# Tuning a nanobody against a DUF1841 protein, one swap at a time

The target is a DUF1841 family protein from Pseudomonadota: MNKYNPLKATEPEEWLACDESERMALINRFHLDSCADVPEGAENMHATVHLIVENQLAEGFESVSAAISKLVFQGMDRHEAIHAVGAVLSEEMFELYRGSNAQWDQNKYDKRLDKLSAMRWRKGKW

The starting binder is a nanobody of 114 residues: QVQLVESGGGLVQAGGSLRLSCAASGSILYALNSGWYRQAPGKQRELVAAIRLNGNINYADSVKGRFTLSRDNAKNTVYLQMNSLKPEDTAVYYCNVFYNREYWGQGTQVTVSS

Predicted structure:
């Protein structure tokens, strides 16, 4: 794989054949080439969230693929849809970090992804 | 597809030390969470120590100052150095890594005799 374009679906086998450092390099190249407006100091976290969402898609996470498909059907481009899923992922990650005995709650993540819609995303009620 | 292989458990006298290792079959560099949980007989599984994506390390209050969590990204390995062990530390210790999904090791027994 020579180039990453989040506007287009990746081939799962091709994506998973890259090691994680290669995947991160591809994502970082995309952000650089597109002049992405990422807040200073958030570049690595932003790229890591991209990485994880693309990995979940390639691994066949049905809740993630369904959310992306729904958001795209409702008029979002795939890149924006990845950001919407990534926002949910980031919030669940930070909830995990706040608890002294917290564990990842897959059911909660899946339910929040099911609630995503283009309207809820635009309104900030996701 | 990440496999976790735990080692370093065993029997030790109170006041002793053990070092647990958890080797991952793939990169853990971008893991959201890497660490150890434990479960004593008749108790719920509890967090012992975890390294978050940002490098911060959370410890359970019961182990602070006695246990040290570290990670070697080049070896894809997470270590738990356990010092000043007490009988109440007796449990099965589980390696846990969250990458694209949650992965658990099979567990390693730690037994601390009085």
């Amino acid at each position: 794989m020579n180039k990453y374009n989040p506007l287009k679906a990746t081939e799962p086998e091709e994506w998973l054949a890259c090691d994680e450092s290669e995947r991160m390099a591809l994502i970082n190249r995309f952000h650089l080439d597109s002049c992405a407006d990422v807040p200073e100091g958030a570049e690595n976290m932003h790229a890591t969230v991209h990485l994880i969402v693309e990995n979940q898609l390639a691994e066949g996470f049905e809740s993630v693929s369904a959310a992306i498909s729904k958001l795209v059907f409702q008029g979002m481009d795939r890149h924006e849809a990845i950001h919407a899923v990534g926002a949910v992922l980031s919030e669940e990650m930070f909830e995990l970090y706040r608890g002294s005995n917290a564990q990842w709650d897959q059911n909660k993540y899946d339910k929040r992804l099911d609630k995503l819609s283009a309207m809820r995303w635009r309104k900030g009620k996701w | 597809q990440v496999q976790l292989v735990e080692s370093g458990g065993g029997l030790v006298q109170a006041g002793g030390s053990l070092r647990l290792s958890c080797a991952a079959s793939g990169s853990i560099l971008y893991a959201l969470n890497s660490g150890w949980y434990r479960q004593a007989p008749g108790k719920q599984r509890e967090l012992v120590a975890a390294i978050r994506l940002n490098g911060n390390i959370n410890y359970a209050d019961s182990v602070k100052g006695r246990f040290t969590l570290s990670r070697d990204n080049a070896k894809n390995t997470v270590y738990l150095q356990m010092n000043s062990l007490k009988p109440e530390d007796t449990a099965v210790y589980y390696c846990n890594v969250f990458y694209n999904r949650e992965y658990w090791g099979q567990g390693t027994q730690v037994t601390v005799s009085s």

The site is mostly helical. There the target offers hydrophobic side chains such as Met45, Ile52, Met93 and Tyr97, the acidic Glu20 and Glu59, and loops bearing Phe61 and Trp104. Numbering is sequential along each chain, with no antibody scheme.

All structures and outcomes here are computed, and none has been checked by experiment. Each variant is compared with its parent, the best design so far.

## 1. Glycine in place of Leu32

The binder's Leu32, in CDR1, rests against target Ile52, Leu89 and Met93, and its backbone hydrogen-bonds to Tyr97. Should glycine here count as a downgrade?

Yes, a large predicted downgrade, with no reliable pose. Removing the side chain probably leaves that hydrophobic patch unfilled.

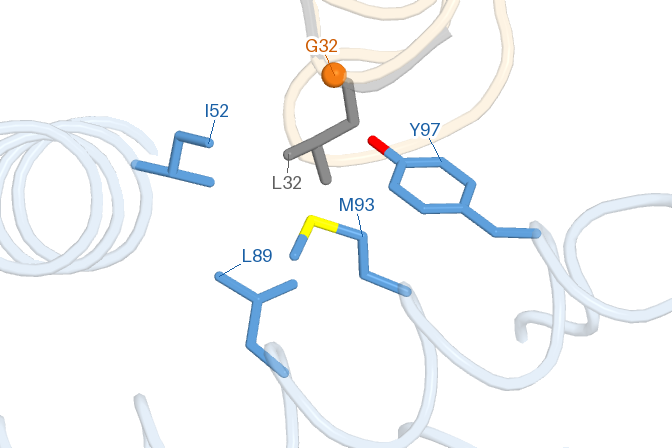
Glycine in place of Leu32, overlaid on the parent's pose, with the old side chain gray, the new residue orange and target Ile52, Leu89, Met93 and Tyr97 blue. These views use one predicted model apiece and draw its polar contacts as dashes; a bond that most other predictions lack is treated as absent in the text.

## 2. Glycine in place of Phe98

In CDR3, Phe98 lies against the target's Trp104. Does the nanobody bind better with glycine?

No, predicted binding is far worse, and the pose becomes uncertain. Lost aromatic packing and a floppier loop could both contribute.

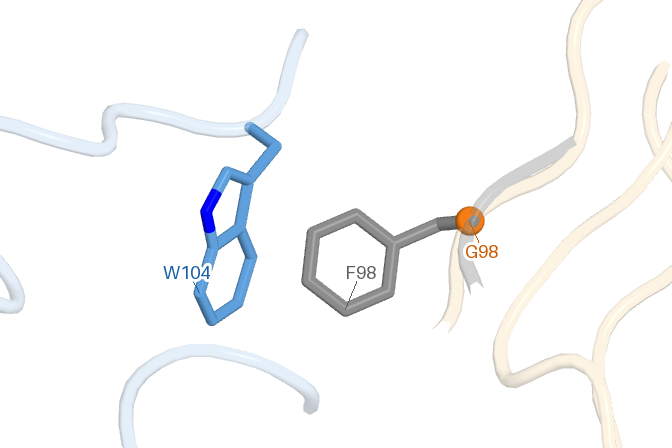
Glycine in place of Phe98, overlaid on the parent's pose beside target Trp104.

## 3. Arginine in place of Asn56

Asn56, in CDR2, makes no lasting contact with the target. Does arginine favor or disfavor complex formation?

Neither, by prediction, so the parent stays. Arginine finds no steady partner either, which likely explains the indifference.

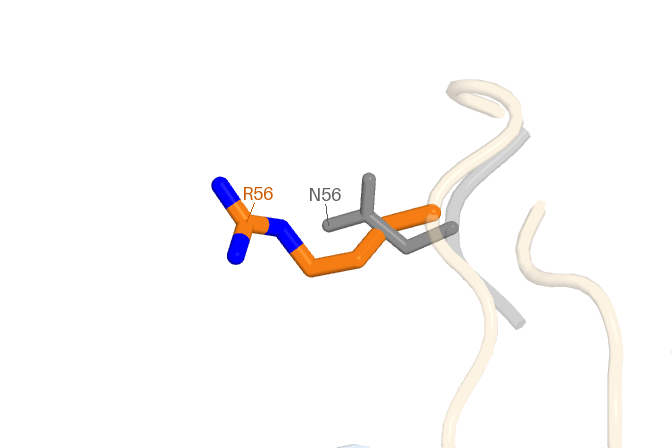
Arginine in place of Asn56, with no target residue near enough to draw.

## 4. Tyrosine in place of Arg101

Arg101, in CDR3, leans on the target's Phe61. Is tyrosine an improvement?

No, it is a big step backward in modelled binding, and no dependable pose emerges. Perhaps a rigid ring cannot fit where flexible arginine does, or the positive charge matters.

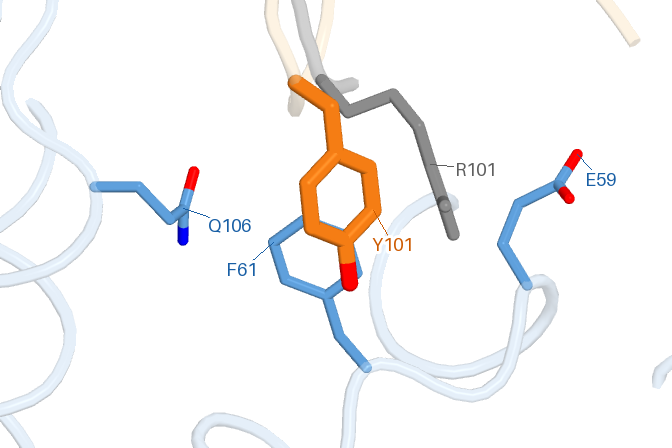
Tyrosine in place of Arg101, overlaid on the parent's pose near target Glu59, Phe61 and Gln106.

## 5. Lysine in place of Tyr99

Tyr99, in CDR3, touches target Glu20 and hydrogen-bonds to both it and Asn55. How does a lysine variant rank?

Above the parent in predicted binding, so the swap is kept. Lys99 forms a salt bridge with Glu20, and pairing opposite charges apparently outweighs the lost tyrosine contacts.

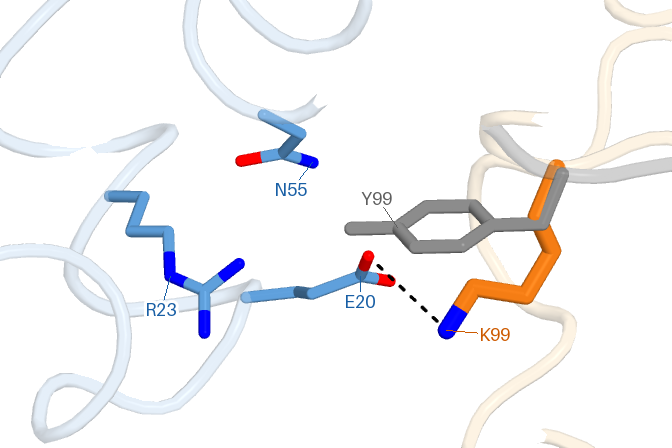
Lysine in place of Tyr99, with target Glu20, Arg23 and Asn55.

## 6. Valine in place of Asn100

The binder's Asn100 touches target Asn55 and hydrogen-bonds to Glu59 and, through its own backbone, Gln56. Is valine at this CDR3 position a downgrade?

No, the prediction is a lateral move, and asparagine stays. Valine keeps the backbone bond and nestles against target Asn55, Gln56, Glu59 and Phe61, while binder Tyr30 and Leu53 gain contacts. The extra packing may offset the lost bond to Glu59.

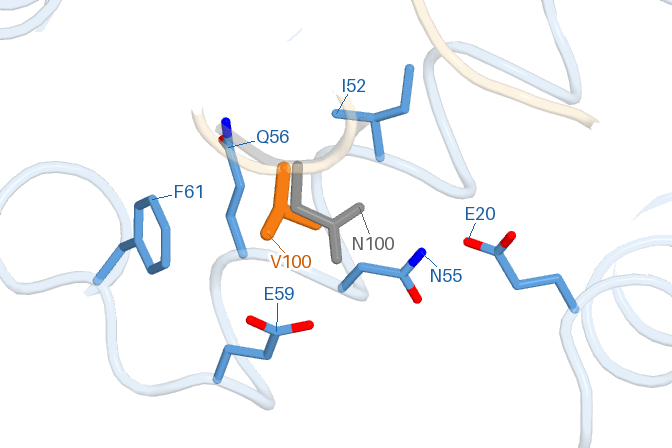
Valine in place of Asn100, with target residues including Asn55, Gln56, Glu59 and Phe61.

## 7. Glycine in place of Asn58

Asn58, in CDR2, hydrogen-bonds to the backbone of target Tyr97. Is binding better with glycine?

No, it is predicted to be about the same, and the parent stands. The contact disappears, suggesting that this bond contributes little.

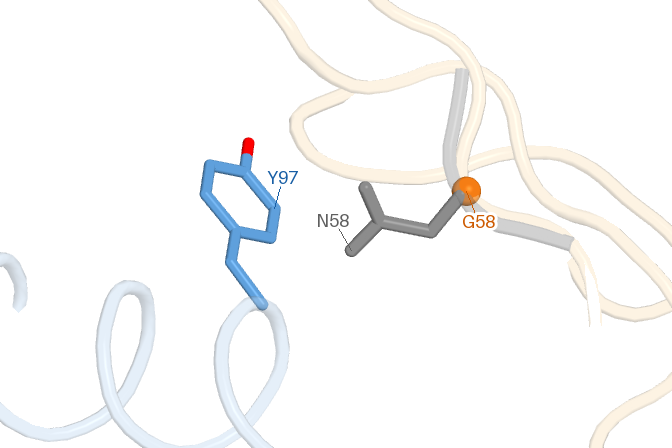
Glycine in place of Asn58, beside target Tyr97.

## 8. Threonine in place of Glu102

Glu102, in CDR3, sits against the target's Trp104. Is complex formation favored or disfavored by threonine?

Neither, in the computed ranking, so glutamate remains. Threonine has no steady target contact, so glutamate's packing seems to bring little net benefit.

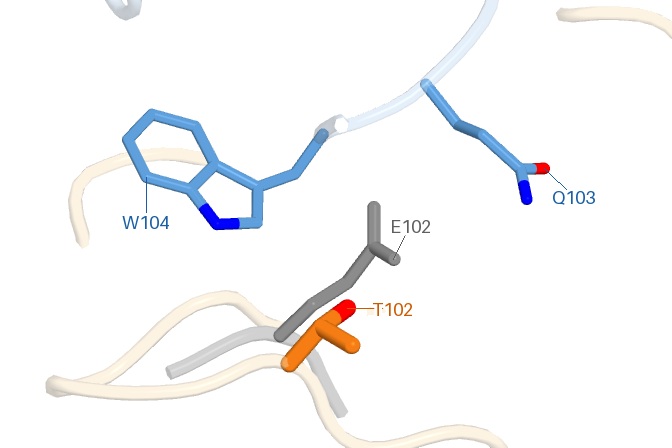
Threonine in place of Glu102, with target Gln103 and Trp104.

## 9. Lysine in place of Tyr30

Tyr30, in CDR1, lies across target Glu20, Met24 and Leu51. Does lysine improve on the parent?

No, predicted binding falls sharply, leaving no trustworthy pose. Despite the nearby acid, a charged chain is probably a poor substitute for a broad ring against methionine and leucine.

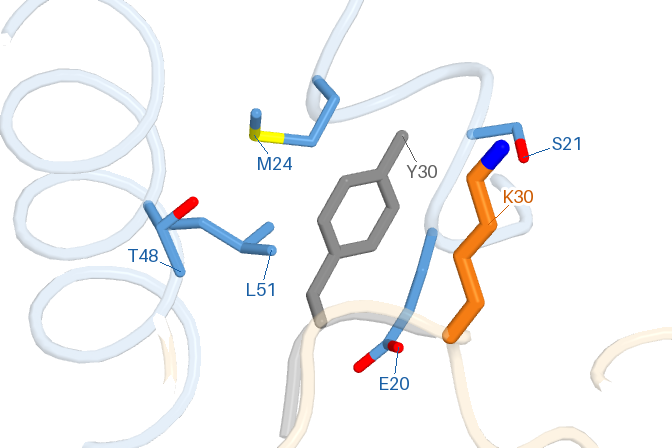
Lysine in place of Tyr30, overlaid on the parent's pose with target Glu20, Ser21, Met24, Thr48 and Leu51.

## 10. Serine in place of Phe98

In the current parent, Phe98 contacts target Leu89, Met93 and Trp104. Where does a serine variant rank?

Far below the parent, by prediction. Serine only grazes Trp104, and binder Asn100 loses its packing against target Asn55. A small polar group likely cannot cover this hydrophobic cluster.

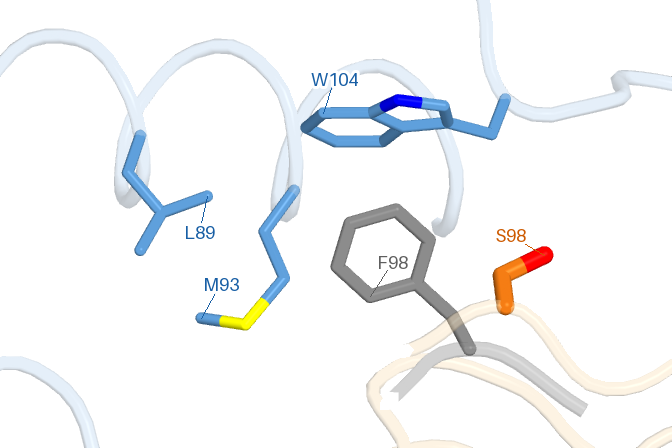
Serine in place of Phe98, with target Leu89, Met93 and Trp104.

## 11. Leucine in place of Asn33

Asn33, in CDR1, touches the target's Leu96. Should leucine be considered a downgrade?

No, it is a predicted upgrade, and joins Lys99 in the parent. Leu33 settles against target Tyr97 instead, and binder Leu32 reaches target Met45. Binder Leu53 loses its backbone bond to Tyr97, and Asn100 its packing with target Asn55. A nonpolar neighbor for the tyrosine ring plausibly more than repays those losses.

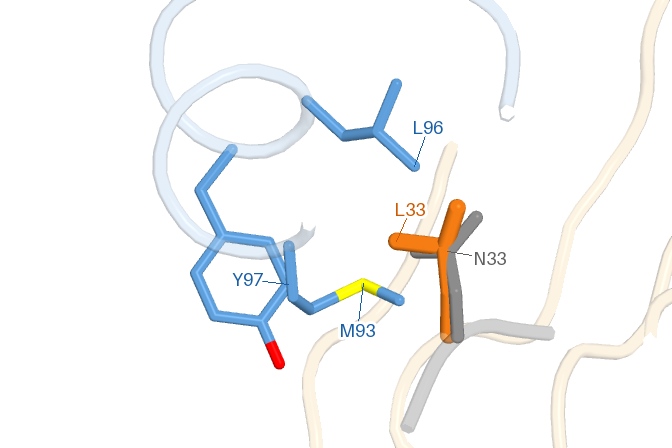
Leucine in place of Asn33, with target Met93, Leu96 and Tyr97.

## 12. Phenylalanine in place of Leu53

Leu53, in CDR2, rests on target Met45 and Thr48. Does the nanobody bind better with phenylalanine?

No, modelled binding is worse. Phe53 keeps both contacts, adds target Asn44 and regains the backbone bond to Tyr97, so the contacts do not explain the decline.

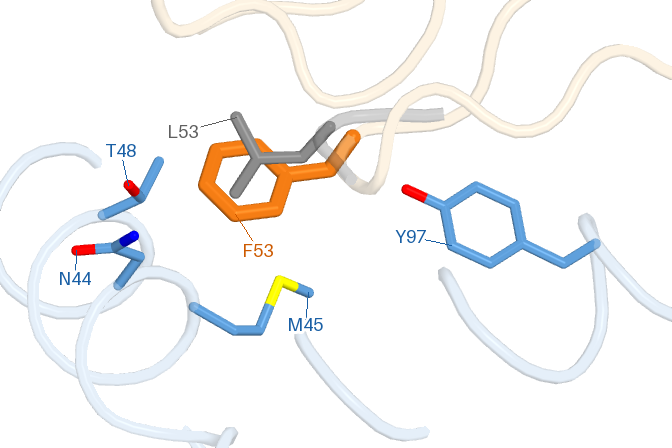
Phenylalanine in place of Leu53, with target Asn44, Met45, Thr48 and Tyr97.

## 13. Phenylalanine in place of Leu32

The binder's Leu32 now meets target Met45, Ile52 and Met93, with its backbone bonded to Tyr97. Does phenylalanine favor or disfavor the complex?

It strongly disfavors it in the prediction. The partners are unchanged and offer no explanation, though the ring may be too bulky for the space.

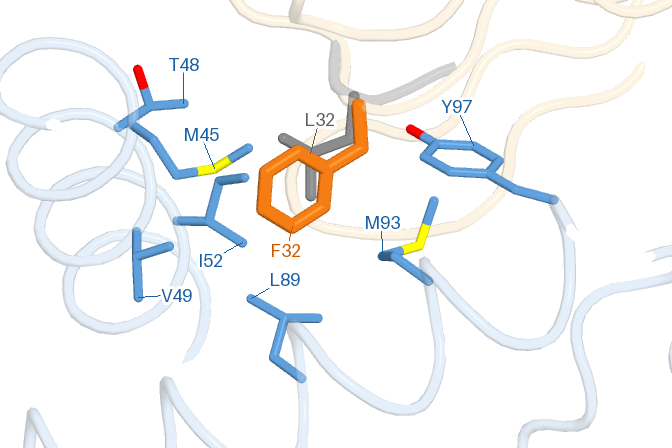
Phenylalanine in place of Leu32, with target residues including Met45, Ile52, Met93 and Tyr97.

## 14. Serine in place of Phe98, with Leu33 present

The binder's Phe98 still lies against target Leu89, Met93 and Trp104. Is serine an improvement in this parent?

No, it is again a large predicted step backward, with serine just brushing Trp104. Contacts shift elsewhere, including binder Leu32 trading target Met45 for Trp104, but apparently nothing makes up for the missing ring.

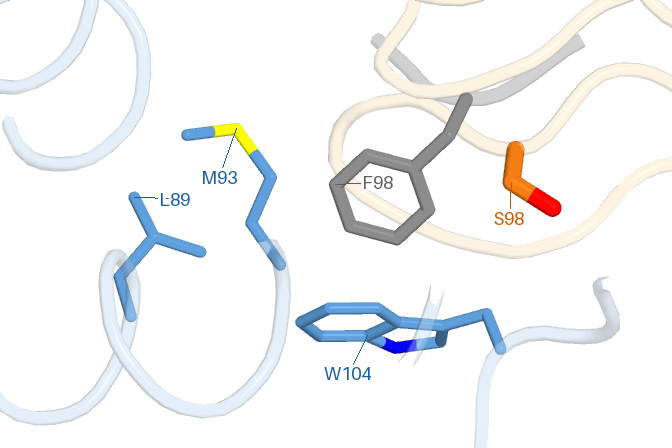
Serine in place of Phe98, beside target Leu89, Met93 and Trp104.

## 15. Leucine in place of Arg52

Arg52, in CDR2, presses against target Tyr97 and hydrogen-bonds to its backbone. How does a leucine variant rank?

Below the parent in predicted binding. Leucine touches target Phe94 and Tyr97, and binder Leu33 and Asn58 gain packing. However, the hydrogen bonds to Tyr97 from binder positions 52 and 32 both vanish, which may cost more than the packing returns.

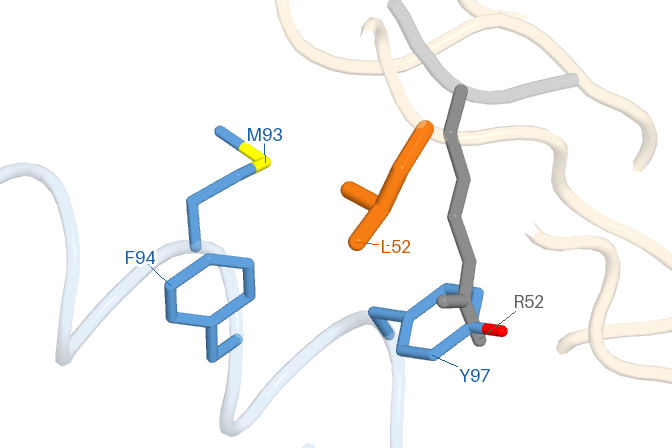
Leucine in place of Arg52, with target Met93, Phe94 and Tyr97.

## 16. Tyrosine in place of Ser27

Ser27, in CDR1, now makes only glancing contact with target Glu20. Would tyrosine be a downgrade?

Yes, a severe one by prediction, with no convincing pose. There may be too little room for a large ring here.

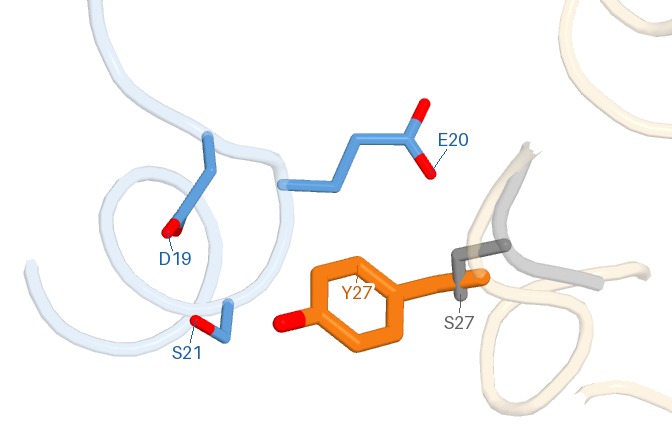
Tyrosine in place of Ser27, overlaid on the parent's pose near target Asp19, Glu20 and Ser21.

## 17. Serine in place of Glu102

The binder's Glu102 still rests against target Trp104. Is binding better with serine?

Yes, predicted binding is better, and the swap is kept. Serine touches the same tryptophan, so the contacts leave the gain unexplained. Threonine removes the charge too, without benefit, so serine's smaller size may matter.

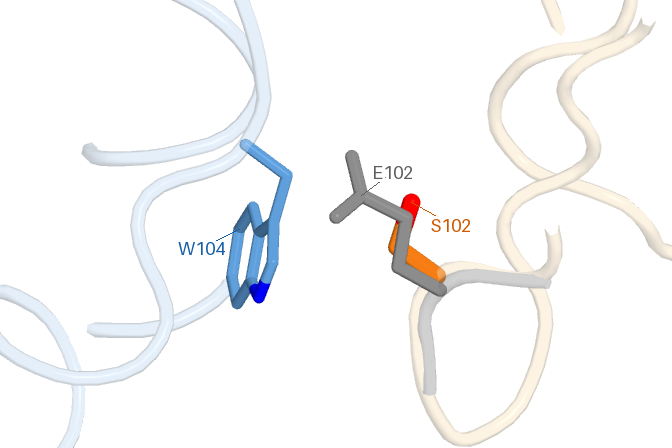
Serine in place of Glu102, beside target Trp104.

## What this target wants

The best design carries Leu33, Lys99 and Ser102, has a confidently modelled interface, and is predicted to bind far better than the start: QVQLVESGGGLVQAGGSLRLSCAASGSILYALLSGWYRQAPGKQRELVAAIRLNGNINYADSVKGRFTLSRDNAKNTVYLQMNSLKPEDTAVYYCNVFKNRSYWGQGTQVTVSS

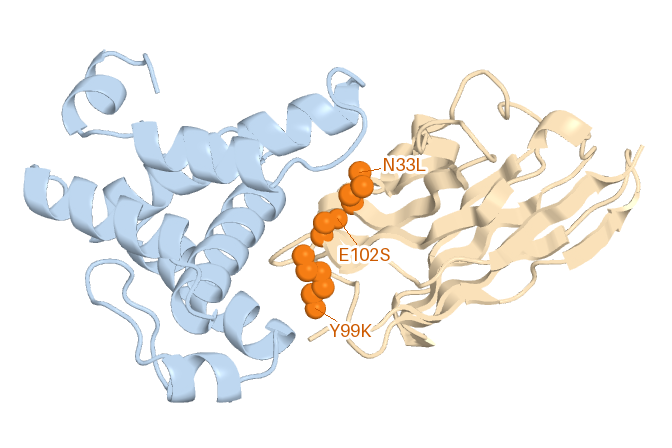
The final complex, with the target pale blue, the binder pale orange and the side chains that differ from the start as orange spheres.

The predictions favor a well-fitted hydrophobic center. On the binder, that means leucine at 32 against target Met45, Ile52 and Met93, leucine at 33 against Tyr97, and leucine at 53 against Met45 and Thr48. Aromatic rings are favored at binder position 98, over target Leu89, Met93 and Trp104, and at 30, over Met24 and Leu51.

Around that center, they favor binder Lys99 paired with target Glu20, Arg52 bonded to the backbone of target Tyr97, Arg101 beside target Phe61, and a small serine at 102. Binder positions 56, 58 and 100 tolerate the one swap tried at each.

The predictions argue against shrinking the binder's Leu32 or Phe98, putting lysine at 30 or leucine at 52, and introducing rings at 27, 32, 53 or 101. Extra contacts alone do not reliably improve predicted binding.